# Designing a minibinder against 2-amino-4-hydroxy-6-hydroxymethyldihydropteridine pyrophosphokinase

Target, from a Betaproteobacteria bacterium: MTPIAVEPEPHRYFVGLGANLGDRIGSLKAAVQQLKPWMIEGSLRESSFWESEAIDGPGPDYINAVIRFDCRLAPLALLDVLQGIELAFGRQRSTRNAARTLDLDLLLADDQRIEQDRLQVPHPRMHERAFVLQPLLELDPGLSIPGLGPASEWLGASNDQTCLRLTV

Starting binder: NESLEEAAAFLKEQAEEMKEKGDLADPIVRAMFQILAREAGDEEAADEAFERFLENATDENALEVLLEILEEFLEEHQ

In silico complex, binder last:
């Protein structure tokens, strides 16, 4: 049975944000503002911004963050919202520069485990990415990833990825 | 279809609240149509509904137009 798009009780979501060109921090802040109307008022928590550098050779550095919020949208409905925001940012910013991206990833939805064609929760690669784990653990140092265990243990295994917390 | 009616009622309520707060913008409206169309199993209808919204809405009547299209969508998909 497919869940309805809107549920009587909210879910707690963690969403990963990333941008690699242009006003990267401004893009992340604008995406959060577009998400706010869907959130339960007062539920938003935001990580610091984190920067990671290209390891070998030229490439745009990413700025990443994670947010946590409560929302009555079902996971697939929230995915529709996230993808709509990404598309709108692409149209505004990328007519001359195809590498300008805004990435919004659904990381966690309460303790659910979802395996569908359009959506996997927990996000299937979150445990391998320091630029997700660092801001995530900033929000919830004791967080356990459903099916994978403590996020802090996965960050320790990813110590070859450099990721710098920005002071803004 | 009870779940479709519940989704439409929620979206109408959210639209009213967002309009009052000045948060009702075209990307939000498009997302509302996408959510409802997916609930109805007719994902292609979202673009048509959004195009109709853009053709008929002004800043002053946007909420009224949105609510009308949501209601028509619900009626067409019962």
């Amino acid at each position: 049975m497919t869940p309805i798009a809107v549920e009587p009780e909210p879910h707690r979501y963690f969403v990963g944000l990333g941008a690699n060109l242009g006003d990267r921090i401004g893009s992340l802040k604008a995406a959060v503002q577009q998400l706010k109307p869907w959130m339960i008022e007062g539920s938003l928590r935001e990580s610091s911004f984190w920067e990671s550098e290209a390891i070998d050779g030229p490439g745009p550095d990413y700025i990443n963050a994670v947010i946590r919020f409560d929302c009555r949208l079902a996971p697939l409905a929230l995915l529709d919202v996230l993808q709509g925001i990404e598309l709108a940012f692409g149209r505004q910013r990328s007519t001359r520069n195809a590498a300008r991206t805004l990435d919004l990833d659904l990381l966690l939805a309460d303790d659910q485990r979802i395996e569908q064609d359009r959506l996997q929760v927990p996000h299937p690669r979150m445990h391998e990415r320091a630029f997700v784990l660092q801001p995530l653990l900033e929000l919830d140092p004791g967080l356990s990833i459903p099916g994978l265990g403590p996020a802090s243990e996965w960050l320790g295994a990813s110590n070859d990825q450099t990721c710098l917390r920005l002071t803004v | 279809n009870e779940s479709l009616e519940e989704a439409a009622a929620f979206l109408k309520e959210q639209a009213e609240e967002m309009k009052e707060k000045g948060d009702l913008a075209d990307p939000i409206v498009r997302a509302m149509f996408q959510i409802l169309a997916r609930e109805a199993g007719d994902e292609e209808a979202a673009d048509e509904a959004f195009e109709r919204f853009l053709e008929n809405a002004t800043d002053e009547n946007a909420l009224e137009v949105l609510l009308e299209i949501l209601e028509e969508f619900l009626e067409e998909h019962q």

All structures and binding effects described here are computed rather than measured.

## Trial 1: Tyrosine in place of Ile28, glutamine in place of Arg38

Q: How does the starting binder, the first baseline, respond to these substitutions in its second helix?

A: Predicted affinity falls sharply, and the baseline stays. Binder Ile28 rests against target Trp38, while binder Arg38 forms a salt bridge with target Asp80 despite lying near the target's positive Arg118. The variant cannot be placed reliably. Crowding by tyrosine, loss of the charge pair, or both could be responsible.

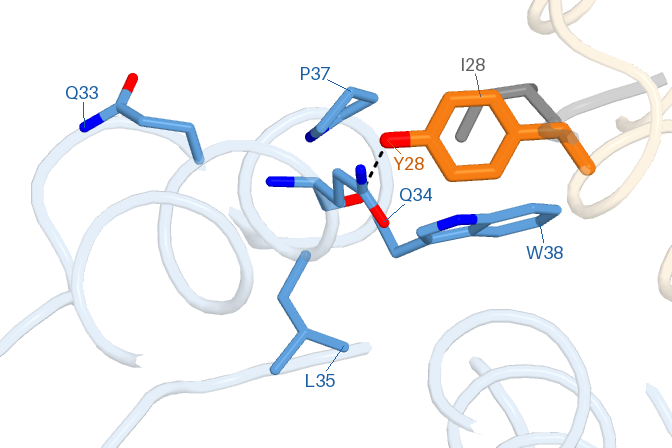
Tyrosine (orange) in place of binder Ile28 (gray), with target residues (blue) including Gln34, Pro37 and Trp38. In every panel, a dashed line is a polar contact in that particular model; the description keeps to bonds found in a majority of the models.

## Trial 2: Leucine in place of Phe10, phenylalanine in place of Leu11, valine in place of Ile35

Q: What comes of exchanging these hydrophobic residues across the binder's first two helices?

A: The calculation strongly disfavors the set. In the baseline, Phe10 lies against target Val6 and Arg72, Leu11 against target Trp38, and Ile35 against target Trp38, Leu73 and Ala77. No dependable binding position emerges, suggesting that shape matters as well as hydrophobicity.

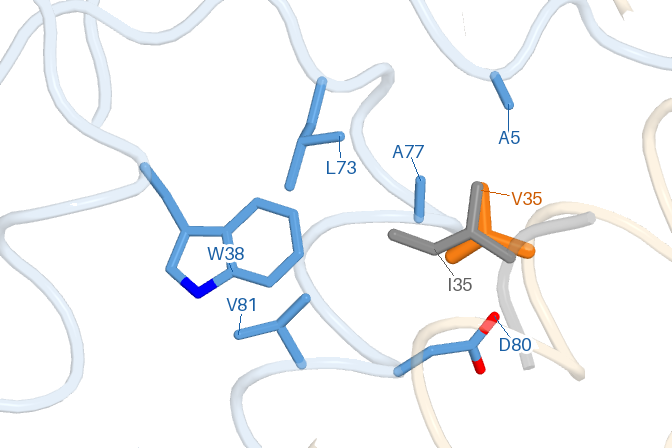
Valine in place of binder Ile35, with target Trp38, Leu73 and Ala77.

## Trial 3: Tyrosine in place of Ala31

Q: What does a larger side chain do here in the binder's second helix?

A: It is predicted to destabilize the complex severely. Binder Ala31 sets its methyl group against target Val81, whereas the tyrosine variant has no trustworthy placement. The helix probably lies too close to the target to admit a ring.

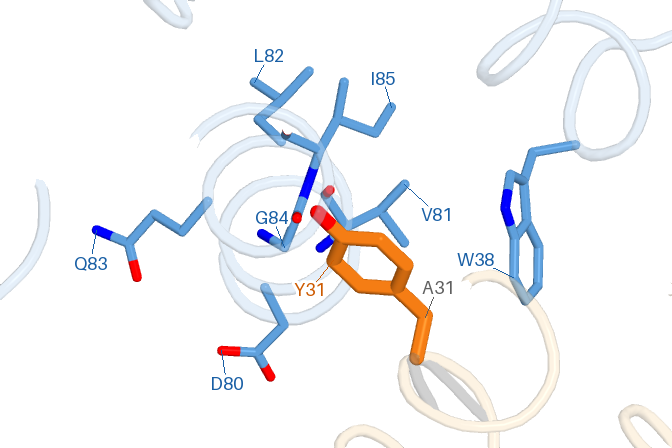
Tyrosine in place of binder Ala31, overlaid on the earlier pose, with target Trp38, Val81 and Ile85.

## Trial 4: Aspartate in place of Phe10, isoleucine in place of Met32

Q: How does this pair, one in each of the binder's first two helices, fare?

A: The modelled interface deteriorates badly, leaving the binding position uncertain. Aspartate might pair with target Arg72, but it cannot cover target Val6 as Phe10 does. Branched isoleucine may also fit target Trp38 less well than flexible Met32. Either could explain the loss.

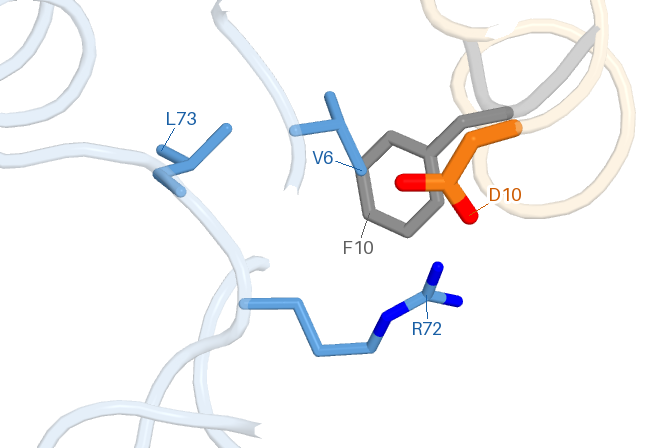
Aspartate in place of binder Phe10, overlaid on the earlier pose, with target Val6, Arg72 and Leu73.

## Trial 5: Asparagine in place of Leu11

Q: What follows from a polar side chain here in the binder's first helix?

A: Predicted affinity falls, and the variant is set aside. Leu11 touches target Trp38, but with asparagine the binder has no reliable pose. An amide is probably a poorer partner for the indole ring, and asparagine also tends to weaken helices.

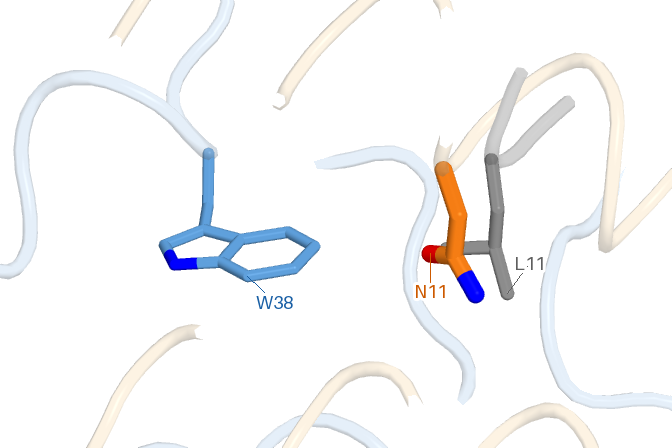
Asparagine in place of binder Leu11, with target Trp38.

## Trial 6: Leucine in place of Met32, histidine in place of Gln34, lysine in place of Ile35

Q: What happens when these neighbors in the binder's second helix change together?

A: They are heavily disfavored by the calculation, which finds no convincing placement. Binder Met32 lies on target Trp38, and binder Gln34 only brushes target Asp80. Lysine is a plausible culprit, bringing charge to the nonpolar patch Ile35 covers, but it is not tested alone.

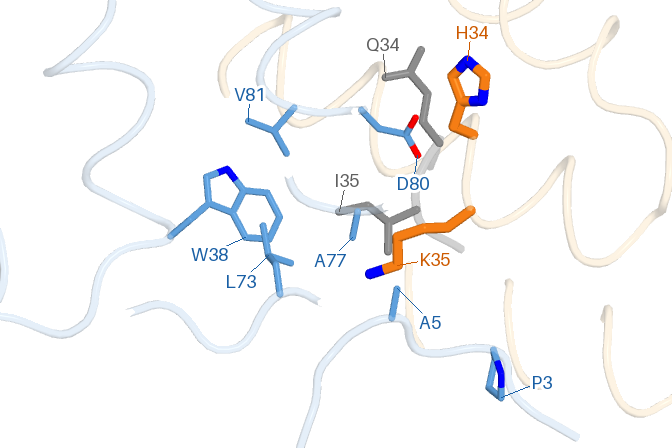
Lysine in place of binder Ile35 and histidine in place of binder Gln34, with target Trp38, Leu73, Ala77 and Asp80.

## Trial 7: Serine in place of Ala7, lysine in place of Leu11

Q: How does the binder's first helix take a hydroxyl and a positive charge?

A: Predicted affinity drops steeply. Binder Ala7 grazes target Val6, and Leu11 meets target Trp38. The variant's position is unresolved, but lysine may match the space beside the ring poorly, and serine may contribute by loosening the helix.

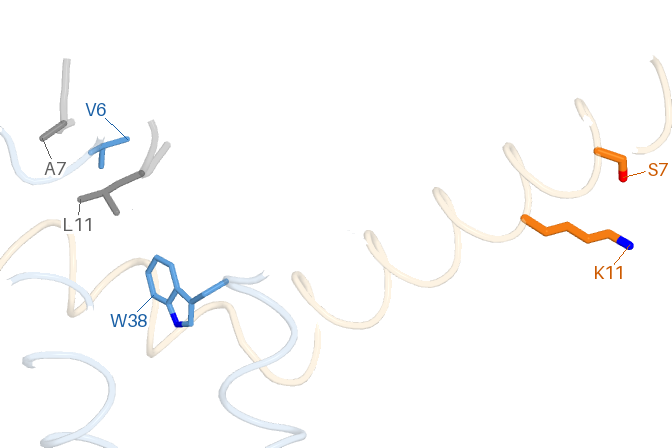
Lysine in place of binder Leu11 and serine in place of Ala7, overlaid on the earlier pose, with target Val6 and Trp38.

## Trial 8: Leucine in place of Phe10, glutamate in place of Leu11

Q: What results from these adjacent substitutions in the binder's first helix?

A: The pair is predicted to destabilize the complex greatly. No credible pose remains. Leucine offers target Val6 and Arg72 less surface than phenylalanine, and glutamate puts a charge where Leu11 meets target Trp38. Their separate costs are unknown.

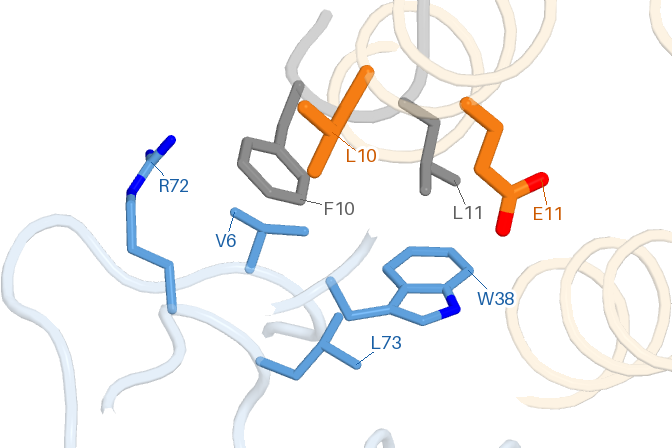
Leucine in place of binder Phe10 and glutamate in place of Leu11, with target Val6, Trp38 and Arg72.

## Trial 9: Valine in place of Ile28

Q: What does removing a carbon here in the binder's second helix do?

A: Predicted affinity is essentially unchanged, so the baseline keeps isoleucine. Valine still reaches target Trp38, suggesting that either compact, branched side chain can serve.

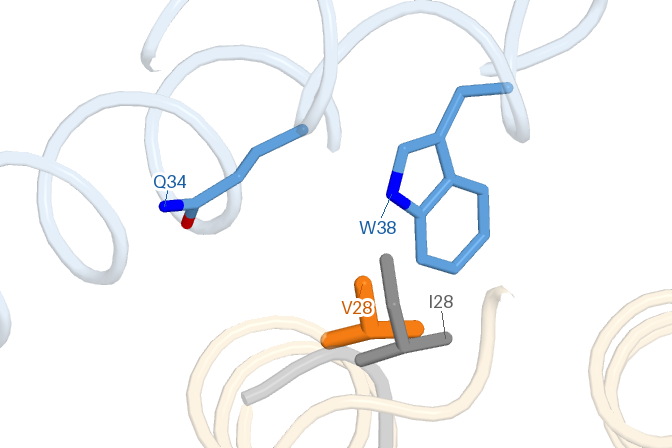
Valine in place of binder Ile28, with target Gln34 and Trp38.

## Trial 10: Proline in place of Asp26

Q: What is the effect of proline at the start of the binder's second helix?

A: The calculation favors it, and it enters the baseline. Neither residue keeps a steady hold on the target, and binder Ile35 loses its contact with target Leu73, so contacts do not explain the gain. Proline may steady the helix's first turn.

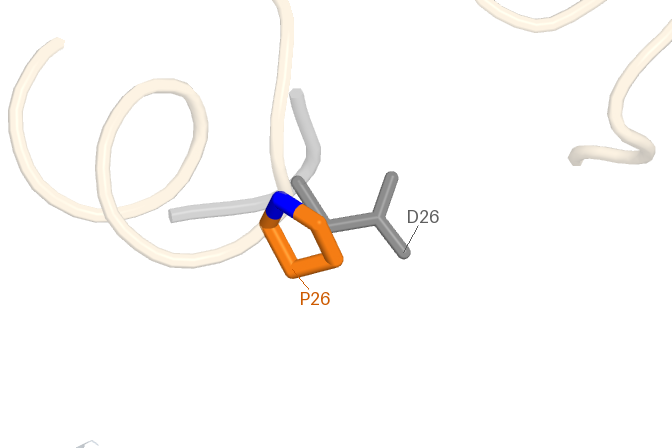
Proline in place of binder Asp26, with no target residue near enough to draw.

## Trial 11: Tyrosine in place of Leu11, tryptophan in place of Met18

Q: How do two added aromatic residues in the binder's first helix fare?

A: The modelled interface deteriorates markedly, and neither is kept. Leu11 and Met18 both meet target Trp38, with Met18 also covering target Pro37. The variant cannot be positioned with confidence, perhaps because bulky rings crowd this surface.

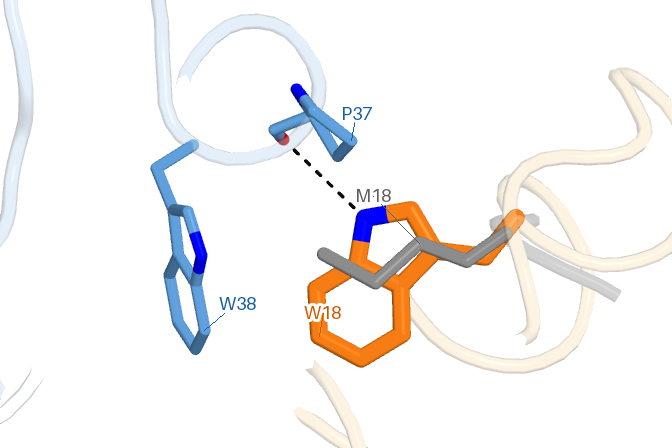
Tryptophan in place of binder Met18, with target Pro37 and Trp38.

## Trial 12: Tyrosine in place of Phe10, arginine in place of Glu16, alanine in place of Glu39

Q: What do these substitutions across the binder's first two helices do?

A: Predicted affinity rises, and all three join the baseline. Tyr10 preserves the ring's contact with target Val6 and Arg72, while binder position 16 has no lasting target contact either way. Glu39 by now only skims target Ile4 and Ala5, and alanine similarly skims Thr2, Pro3 and Ala5. Binder Ile35 regains target Leu73, while Ala31 loses target Val81. No single substitution can be credited.

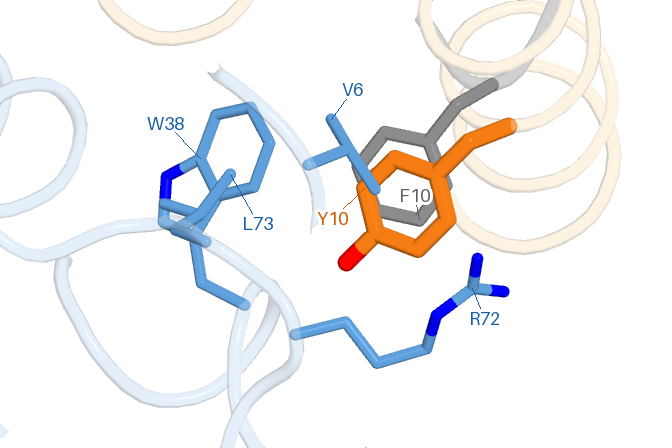
Tyrosine in place of binder Phe10, with target Val6, Trp38, Arg72 and Leu73.

## Trial 13: Methionine in place of Asp23

Q: What comes of a hydrophobic residue in the loop joining the binder's first two helices?

A: It is disfavored by the calculation, so Asp23 stays. Methionine keeps aspartate's contact with target Pro37 and adds target Gln33. Binder Tyr10, Pro27 and Ala31 also gain target Trp38, Ala88 and Val81, respectively. These additions do not explain the decline; aspartate may help shape the loop.

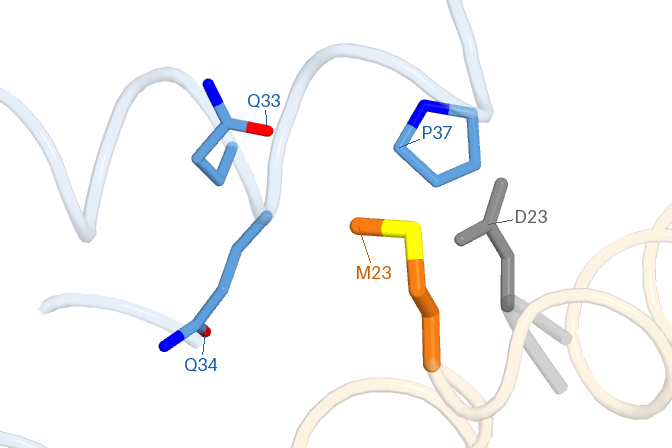
Methionine in place of binder Asp23, with target Gln33, Gln34 and Pro37.

## Trial 14: Leucine in place of Gln14, aspartate in place of Ala62

Q: How does this pair, in the binder's first and fourth helices, perform?

A: The modelled interface improves, and both are carried forward. Gln14 hardly reaches target Pro37, whereas Leu14 settles against target Trp38. Binder Ala31 also gains that ring as Leu11 loses it, and binder Lys21 forms a salt bridge with target Glu41. Position 62 makes no steady target contact before or after, so leucine's nonpolar fit is the likelier cause, though it is not isolated.

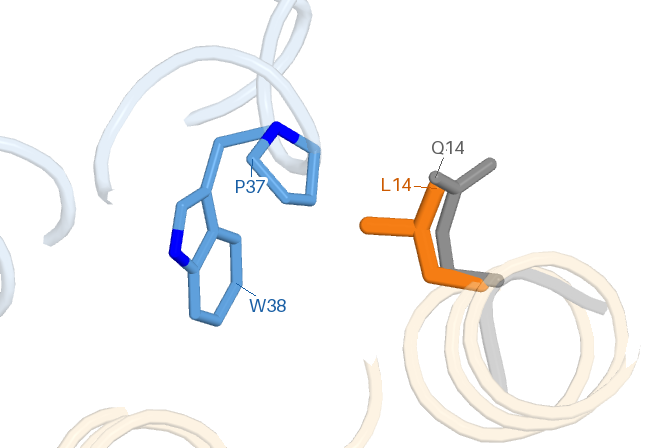
Leucine in place of binder Gln14, with target Pro37 and Trp38.

## Trial 15: Isoleucine in place of Pro27, alanine in place of Val29

Q: What follows from these substitutions early in the binder's second helix?

A: They are predicted to stabilize the complex, and both enter the baseline. Pro27 has no persistent target contact, but Ile27 lies against target Gln34 and Ile85, although binder Ile28 loses a contact with target Pro37. Position 29 stays out of steady contact. Wider hydrophobic coverage, alanine's preference for helices, or both may account for the gain.

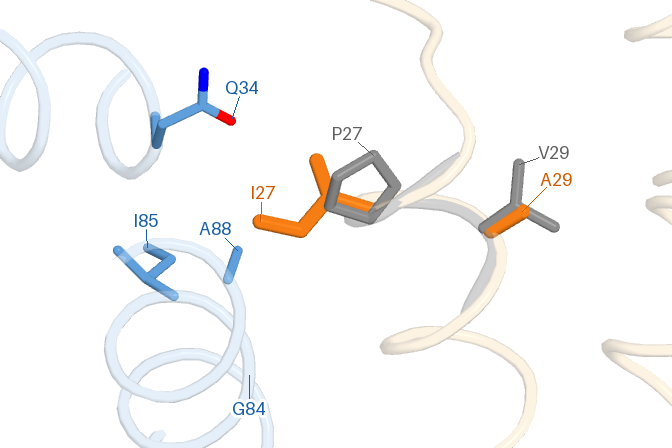
Isoleucine in place of binder Pro27 and alanine in place of Val29, with target Gln34, Gly84, Ile85 and Ala88.

## The resulting design

The best design combines trials 10, 12, 14 and 15. The calculation favors it far above the starting binder and models its interface confidently.

Final binder: NESLEEAAAYLKELAREMKEKGDLAPIIARAMFQILARAAGDEEAADEAFERFLENATDENDLEVLLEILEEFLEEHQ

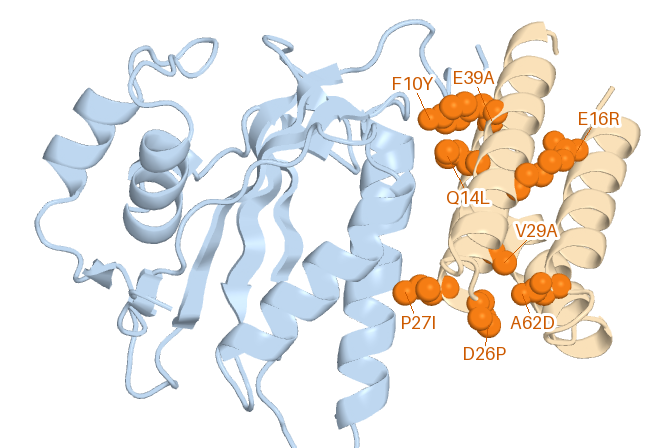
The final complex, with the target pale blue, the binder pale orange and the side chains that differ from the start as orange spheres.

## What this target wants from a binder

The predictions favor nonpolar side chains around target Trp38, supplied by binder Leu14, Met18, Ile28, Ala31, Met32 and Ile35. Position 31 appears to need a small residue, position 28 accepts isoleucine or valine, and Ile35 also covers target Leu73 and Ala77.

Around this core, the favored design has an aromatic ring at binder position 10 against target Val6 and Arg72, and isoleucine at 27 against target Gln34 and Ile85. Binder Lys21 and Arg38 pair with target Glu41 and Asp80. Proline is preferred at binder position 26 and aspartate over methionine at 23.

The predictions argue against tyrosine at binder position 31 and against replacing Leu11, even though its contact with target Trp38 eventually fades. Charges at 10, 11 or 35 and rings at 11, 18 or 28 also look unpromising, though each is tested only alongside other substitutions.